The target was the bacterial Doc toxin (death on curing protein).

Target sequence: MILVWLPSADVTRYLQLDYIANDNPLAAIEQDIEIENQVDLLLEQPNMGRPGRVVTTRELVIGRTSFIVAYRIKNQRIEILRVLHGSQQWPKNMKAMLEVPKIDLQ

Starting nanobody, numbered sequentially along the chain: QVQLVETGGGLVQPGGSLRLSCTASGFTKKPYLMNWVRQAPGKGLEWLSSIYDRLNIKTYADSVKGRFTISRDNAKNTLYLQMNSLQPDDTAVYFCARAGVSRNIEDFEYWGQGTQVTVSS

In silico complex, binder last:
């Protein structure tokens, strides 16, 4: 079983943490480390997340944060689909889940 | 084998400047925090600054904010600490250290040997 961060997850993870970092850099660091460490646990326990709101997905609640990580298990891969804040509007389907937000690198 | 090696310490007059370097080898690609820590004579460890590579976030202890600048050259695997406006109470052994999961000094996984900085007339 291998764990893969899809572009939609990498970008949403960055955007969520960059938003926090504008006001609280230490909190951004701590929460990004929580995401990394807790998502890595899926390698040992792929089903530890709950069944997701989007069919075929699972949701891992990231302790000590307000983040939820959407993922799926496909062809011996754990695919990390998106990093979501618990209060945000949820993607309605897999297409929305995999959508990659644009990053302004200015 | 992970190794951290500090260089650039020495004797400097009050008000002076010094740049420390920390060369790293053997690291993995996981996200990590790189830190500068010092230990003054007869005192405990004092965290000074961190850089979080994944987000390029830099943080500083209040005691050094505005005087010290952390930076990194990823091509050379080298961490820097630029120290300006040095005063006698900045005299210490300066360490670079890596944390994998925590900002607590007790949880830092890899340490360099330290480099001595002495600020004296």
């Amino acid at each position: 079983m291998i764990l893969v961060w899809l572009p939609s997850a990498d970008v949403t993870r960055y955007l969520q943490l960059d938003y926090i970092a504008n006001d609280n850099p230490l909190a951004a660091i701590e929460q990004d480390i929580e995401i990394e460490n807790q998502v890595d646990l899926l390698l040992e326990q792929p089903n530890m997340g709950r069944p997701g709101r989007v069919v075929t997905t699972r949701e891992l609640v990231i302790g000590r944060t307000s983040f939820i990580v959407a993922y799926r298990i496909k062809n011996q891969r754990i695919e990390i689909l998106r990093v979501l804040h618990g209060s945000q509007q949820w993607p309605k389907n897999m297409k929305a889940m995999l959508e990659v937000p644009k990053i302004d690198l200015q | 084998q992970v190794q951290l090696v500090e260089t650039g310490g020495g004797l400097v007059q009050p008000g002076g400047s010094l740049r420390l370097s920390c060369t790293a080898s053997g690291f993995t690609k996981k996200p990590y925090l790189m830190n500068w820590v010092r230990q003054a004579p007869g005192k405990g460890l004092e965290w000074l600054s961190s850089i979080y590579d994944r987000l390029n976030i830099k943080t500083y202890a209040d005691s050094v904010k505005g005087r010290f600048t952390i930076s990194r050259d990823n091509a050379k695997n080298t961490l820097y600490l630029q120290m300006n406006s040095l005063q006698p109470d900045d005299t210490a052994v300066y360490f670079c250290a890596r944390a994998g999961v925590s900002r607590n000094i007790e949880d830092f996984e890899y340490w360099g040997q330290g480099t001595q900085v002495t600020v004296s007339s």

Every structure and outcome below came from a model's prediction, not from an experiment.

The first variant changed L to R at position 55, in the binder's CDR2, and in silico it lowered affinity sharply. L55 had rested against target Y14, L17 and D32, whereas the variant could not be placed reliably. The partly hydrophobic patch probably could not accommodate a long, charged side chain.

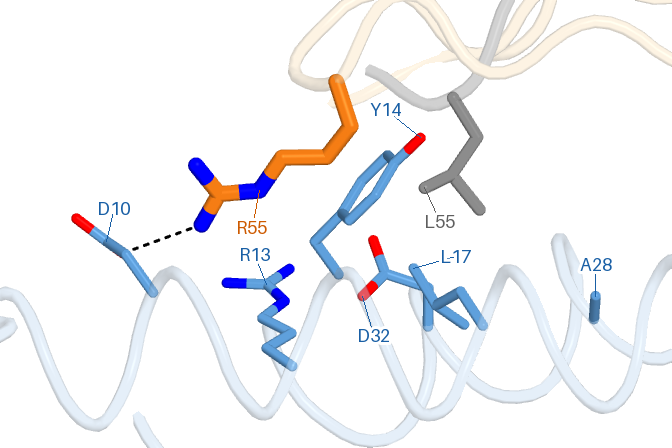
L to R at position 55 near target Y14, L17 and D32, with the old side chain gray, the new one orange and target residues blue. In every panel, a dashed line is a polar contact in that particular model; the discussion ignores those that don't recur across predictions.

Introducing R to E at position 54, also in CDR2, greatly decreased predicted affinity. R54 had formed a salt bridge with target D32 while lying against the like-charged target R13. No dependable binding mode emerged with E54, suggesting that facing D32 with another acid outweighed any attraction to R13.

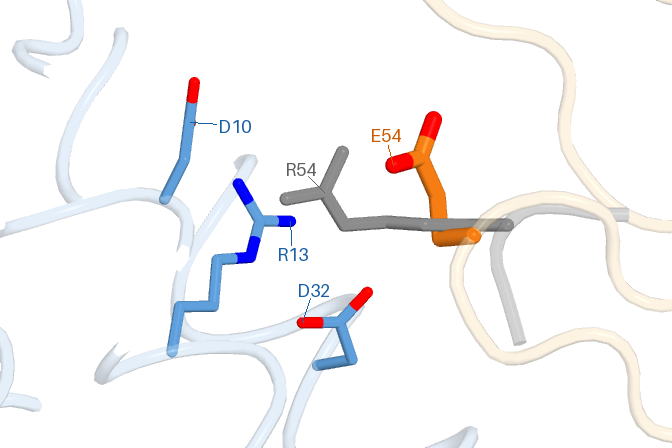
R to E at position 54, with target D10, R13 and D32.

V to I at position 101, in CDR3, was predicted to be about neutral for binding. V101 had touched target I33, and the larger side chain also reached target E30, but binder I57 lost contact with target A21. These changes may have cancelled out, and the starting design remained the incumbent.

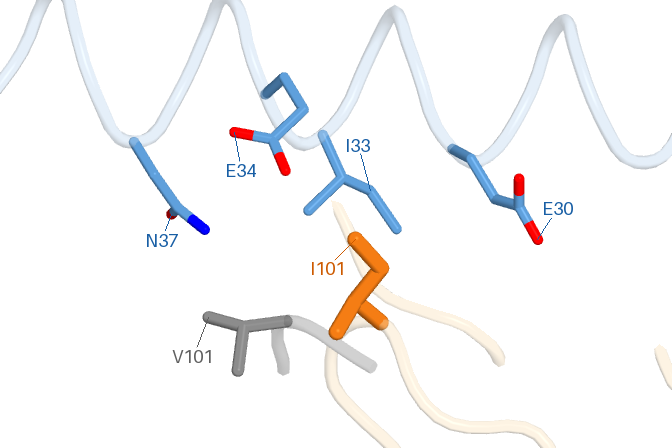
V to I at position 101, beside target E30 and I33.

Against the target, the variant with R to Y at position 103 was predicted to perform better than the incumbent. This CDR3 residue gave up a salt bridge to target E30 but stayed against target L26. An aromatic ring may have suited that leucine better than a flexible, charged chain did. The mutation was carried forward.

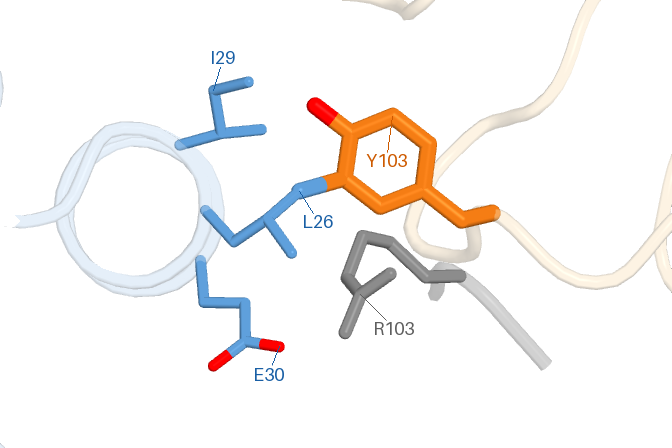
R to Y at position 103, with target L26, I29 and E30.

Modelling placed the combination of R to G at position 54 and Y to W at position 103 far below the incumbent. R54 had paired with target D32 and Y103 had covered target L26, but the variant had no well-defined placement. Losing the salt bridge was a plausible cause, though the bulkier W103 could have contributed.

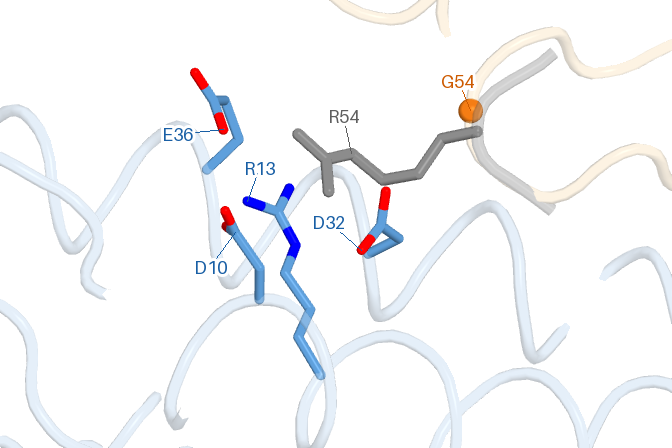
R to G at position 54, near target R13, D32 and E36.

With K to N at position 30 and I to V at position 57, the binder was expected to bind much more loosely. In the incumbent, K30 of CDR1 formed a salt bridge with target D40, and I57 of CDR2 lay across target A21, P25 and I29. The new complex was too uncertain to read, and the lost charge could not be separated from the shortened hydrophobic chain.

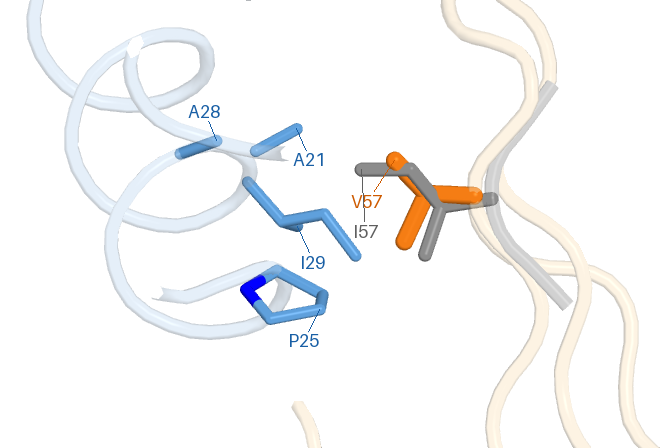
I to V at position 57, among target A21, P25 and I29.

In silico, V to A at position 101 raised affinity for the target. Contact moved from target I33 to target I29 and E30, so the small methyl group may have let CDR3 settle differently against the helix. This variant became the incumbent, carrying A101 and Y103.

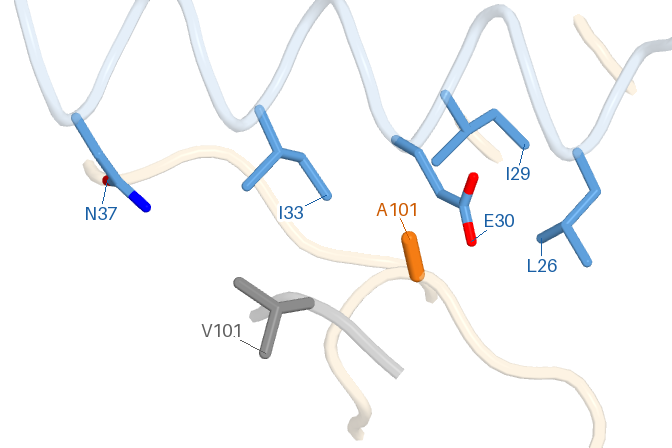
V to A at position 101, with target I29, E30 and I33.

Introducing Y to F at position 52 together with R to K at position 54 greatly decreased computed affinity. Y52, in CDR2, had lain against target I29, D32 and I33 and hydrogen-bonded to D32, the salt-bridge partner of R54. The variant found no convincing fit. Although conservative, both mutations altered groups that engaged the same carboxylate, which may explain the size of the loss.

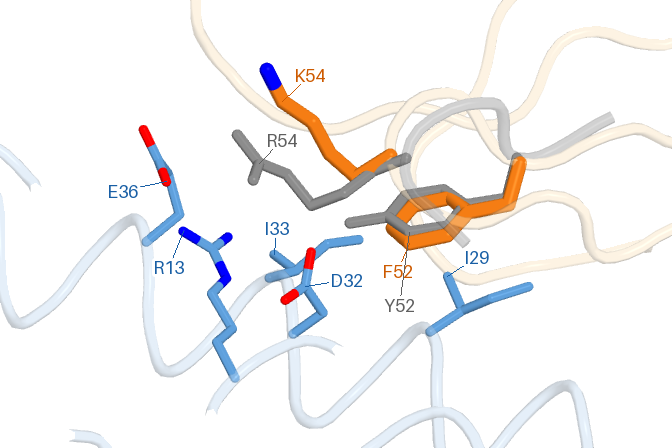
Y to F at position 52 and R to K at position 54, around target R13, I29 and D32.

Y to H at position 52 was a large predicted loss for binding. No trustworthy arrangement replaced the tyrosine's contacts. The smaller, more polar ring probably could not both cover target I29 and I33 and reach target D32.

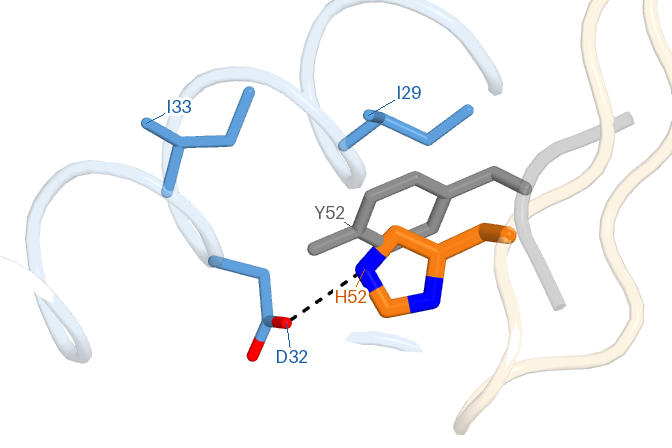
Y to H at position 52, with target I29, D32 and I33.

The variant with Y to F at position 52 and R to G at position 54 performed far worse than the incumbent in the prediction. Its position on the target was unresolved. It kept an aromatic ring but lacked the hydroxyl and guanidinium that had held target D32, which again pointed to that polar anchor without isolating either mutation.

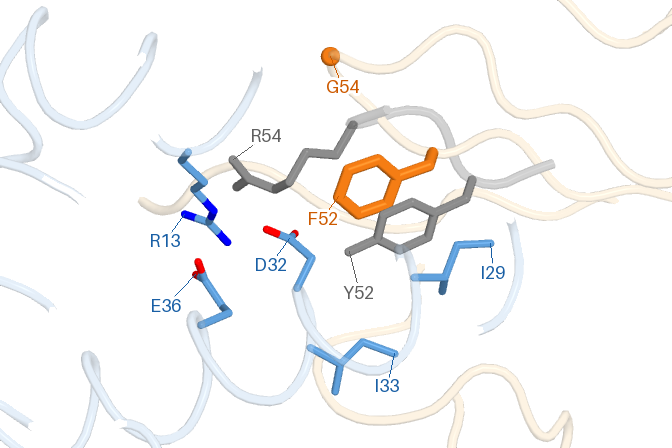
Y to F at position 52 and R to G at position 54, near target R13, D32 and I33.

The calculation put Y to R at position 52 far below the incumbent. It gave no reliable geometry from which to read new contacts. Arginine could in principle pair with target D32, so the result suggested that the ring's fit against target I29 and I33 mattered too.

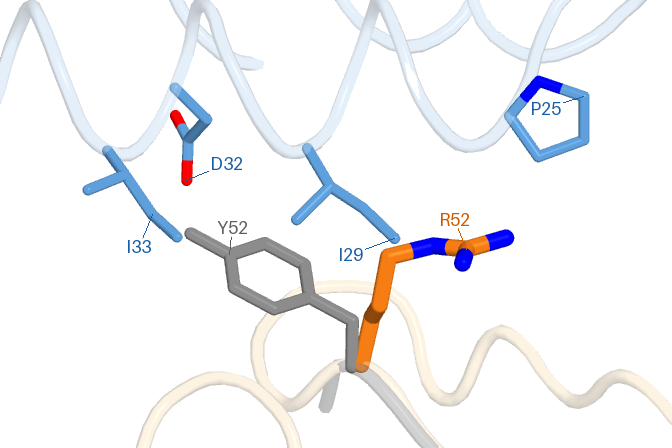
Y to R at position 52, with the variant laid onto the earlier design's pose beside target I29, D32 and I33.

Once I to Y at position 57 was made, the modelled binder held the target much more loosely. I57 had contacted target A21, P25 and I29, whereas Y57 only grazed I29. Binder Y103 gained contact with target I29, evidently too little to compensate. The ring at 57 seemed a poor match for the surface that isoleucine had covered.

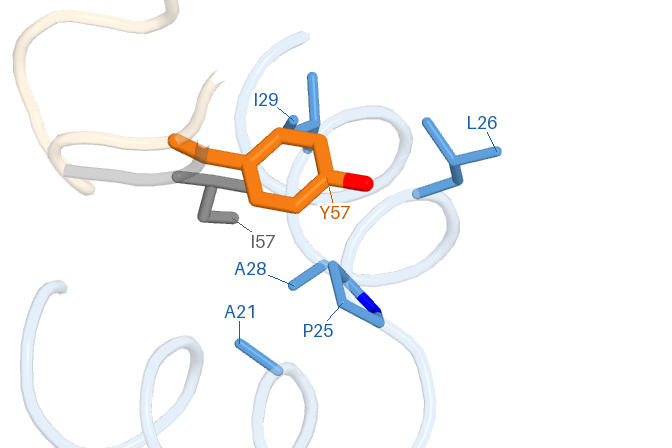
I to Y at position 57, with target A21, P25 and I29.

In silico, P to A at position 31 together with L to T at position 33 raised affinity. In CDR1, P31 had contacted target E36, and A31 touched target I33 as well. Binder L33 had by then only skimmed target I29, while T33 sat against it. The smaller residues may have let the loop approach more closely, though neither was tested alone. Both joined the incumbent.

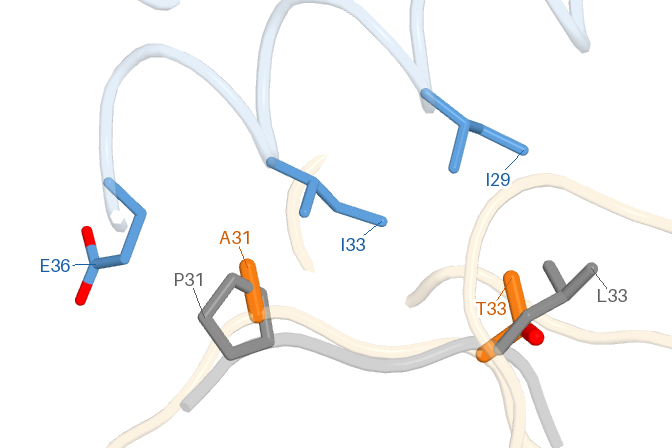
P to A at position 31 and L to T at position 33, facing target I29, I33 and E36.

Introducing I to H at position 57 sharply decreased predicted affinity. In this incumbent I57 touched target P25 and I29, and H57 kept only P25. As with tyrosine, a ring weakened contact with I29, suggesting a preference for a branched aliphatic chain.

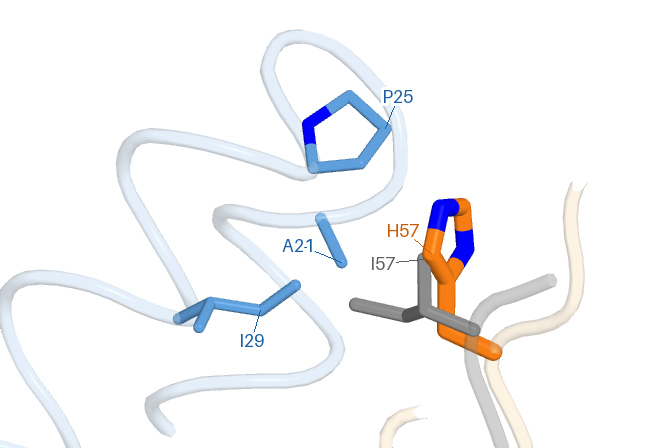
I to H at position 57, near target A21, P25 and I29.

K to R at position 30 was computed to be roughly binding-neutral. At this stage neither side chain made lasting contact with the target, which fitted an indifferent exchange of positive charges. Binder R54 lost a salt bridge it had acquired with target E36, at no evident cost. The incumbent kept K30.

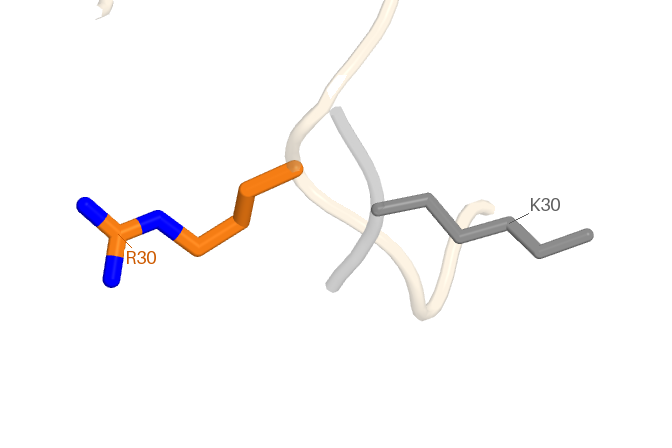
K to R at position 30, with no target residue close enough to draw.

The variant with L to Y at position 55 was predicted to perform far worse than the incumbent. L55 had nestled among target Y14, L17 and A28, and no credible complex formed with Y55. Since arginine had fared similarly, the site appeared to suit a nonpolar side chain of moderate size.

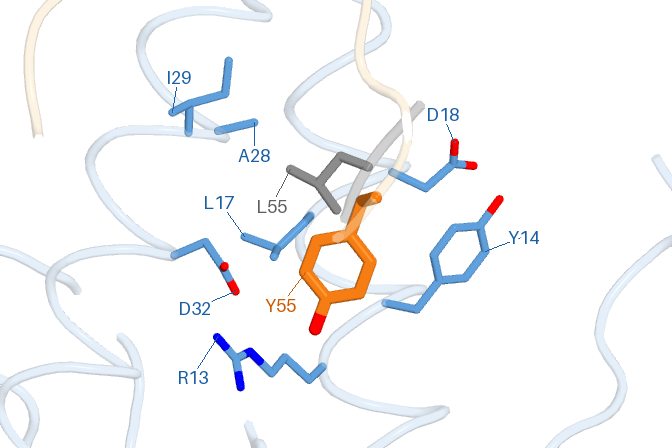
L to Y at position 55, among target Y14, L17 and A28.

Modelling ranked R to K at position 54 below the incumbent. R54 had bridged to target D32 and E36 and leaned on target R13. K54 retained only the unfavorable proximity to R13, and binder I57 lost contact with target P25. Positive charge alone seemed insufficient, perhaps because lysine lacks arginine's reach and broad hydrogen-bonding group.

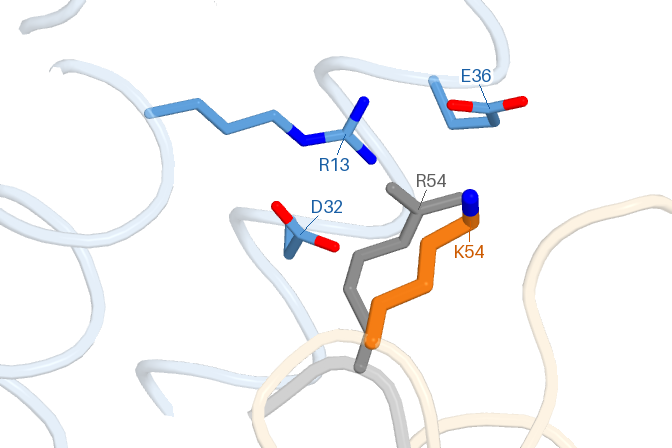
R to K at position 54, with target R13, D32 and E36.

With A to N at position 101 and S to Y at position 102, the binder was expected to bind far more loosely. Y102 lay against target L26, which S102 had only brushed, but N101 kept neither of alanine's contacts with target I29 and E30. Binder T33 also lost target I29. Either larger CDR3 residue could have displaced the loops from the helix.

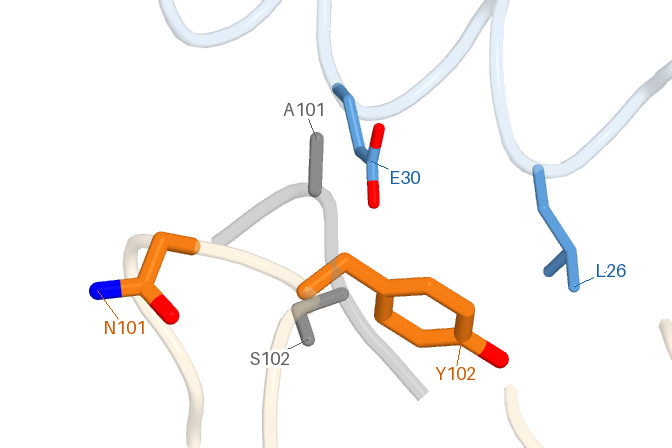
A to N at position 101 and S to Y at position 102, with the old binder laid onto the new pose near target L26 and E30.

The best design overall combined P to A at position 31, L to T at position 33, V to A at position 101 and R to Y at position 103. It was predicted to bind far better than the start, with moderate confidence in its interface.

Final sequence: QVQLVETGGGLVQPGGSLRLSCTASGFTKKAYTMNWVRQAPGKGLEWLSSIYDRLNIKTYADSVKGRFTISRDNAKNTLYLQMNSLQPDDTAVYFCARAGASYNIEDFEYWGQGTQVTVSS

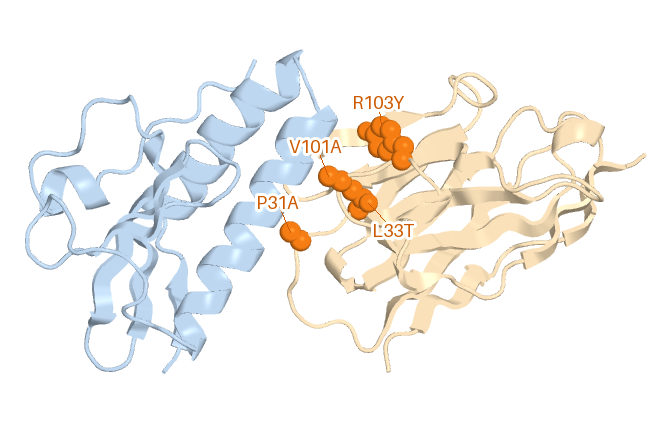
The whole final complex, with the target pale blue, the binder pale orange and side chains that differ from the start as orange spheres.

Overall, the predictions favored a binder that covered the hydrophobic helical surface around target I29 and anchored on target D32. CDR2 carried the interface: Y52 supplied a ring and a hydrogen bond to D32, R54 paired with target D32 and E36, L55 fitted against target Y14, L17 and A28, and I57 spanned target P25 and I29. Around that core, they favored the small A31 and T33 as a pair, alanine at 101, and tyrosine at 103 against target L26. They disfavored replacing Y52 or R54, even with lysine at 54, placing arginine or tyrosine at 55, putting rings at 57, and enlarging 101 and 102 together.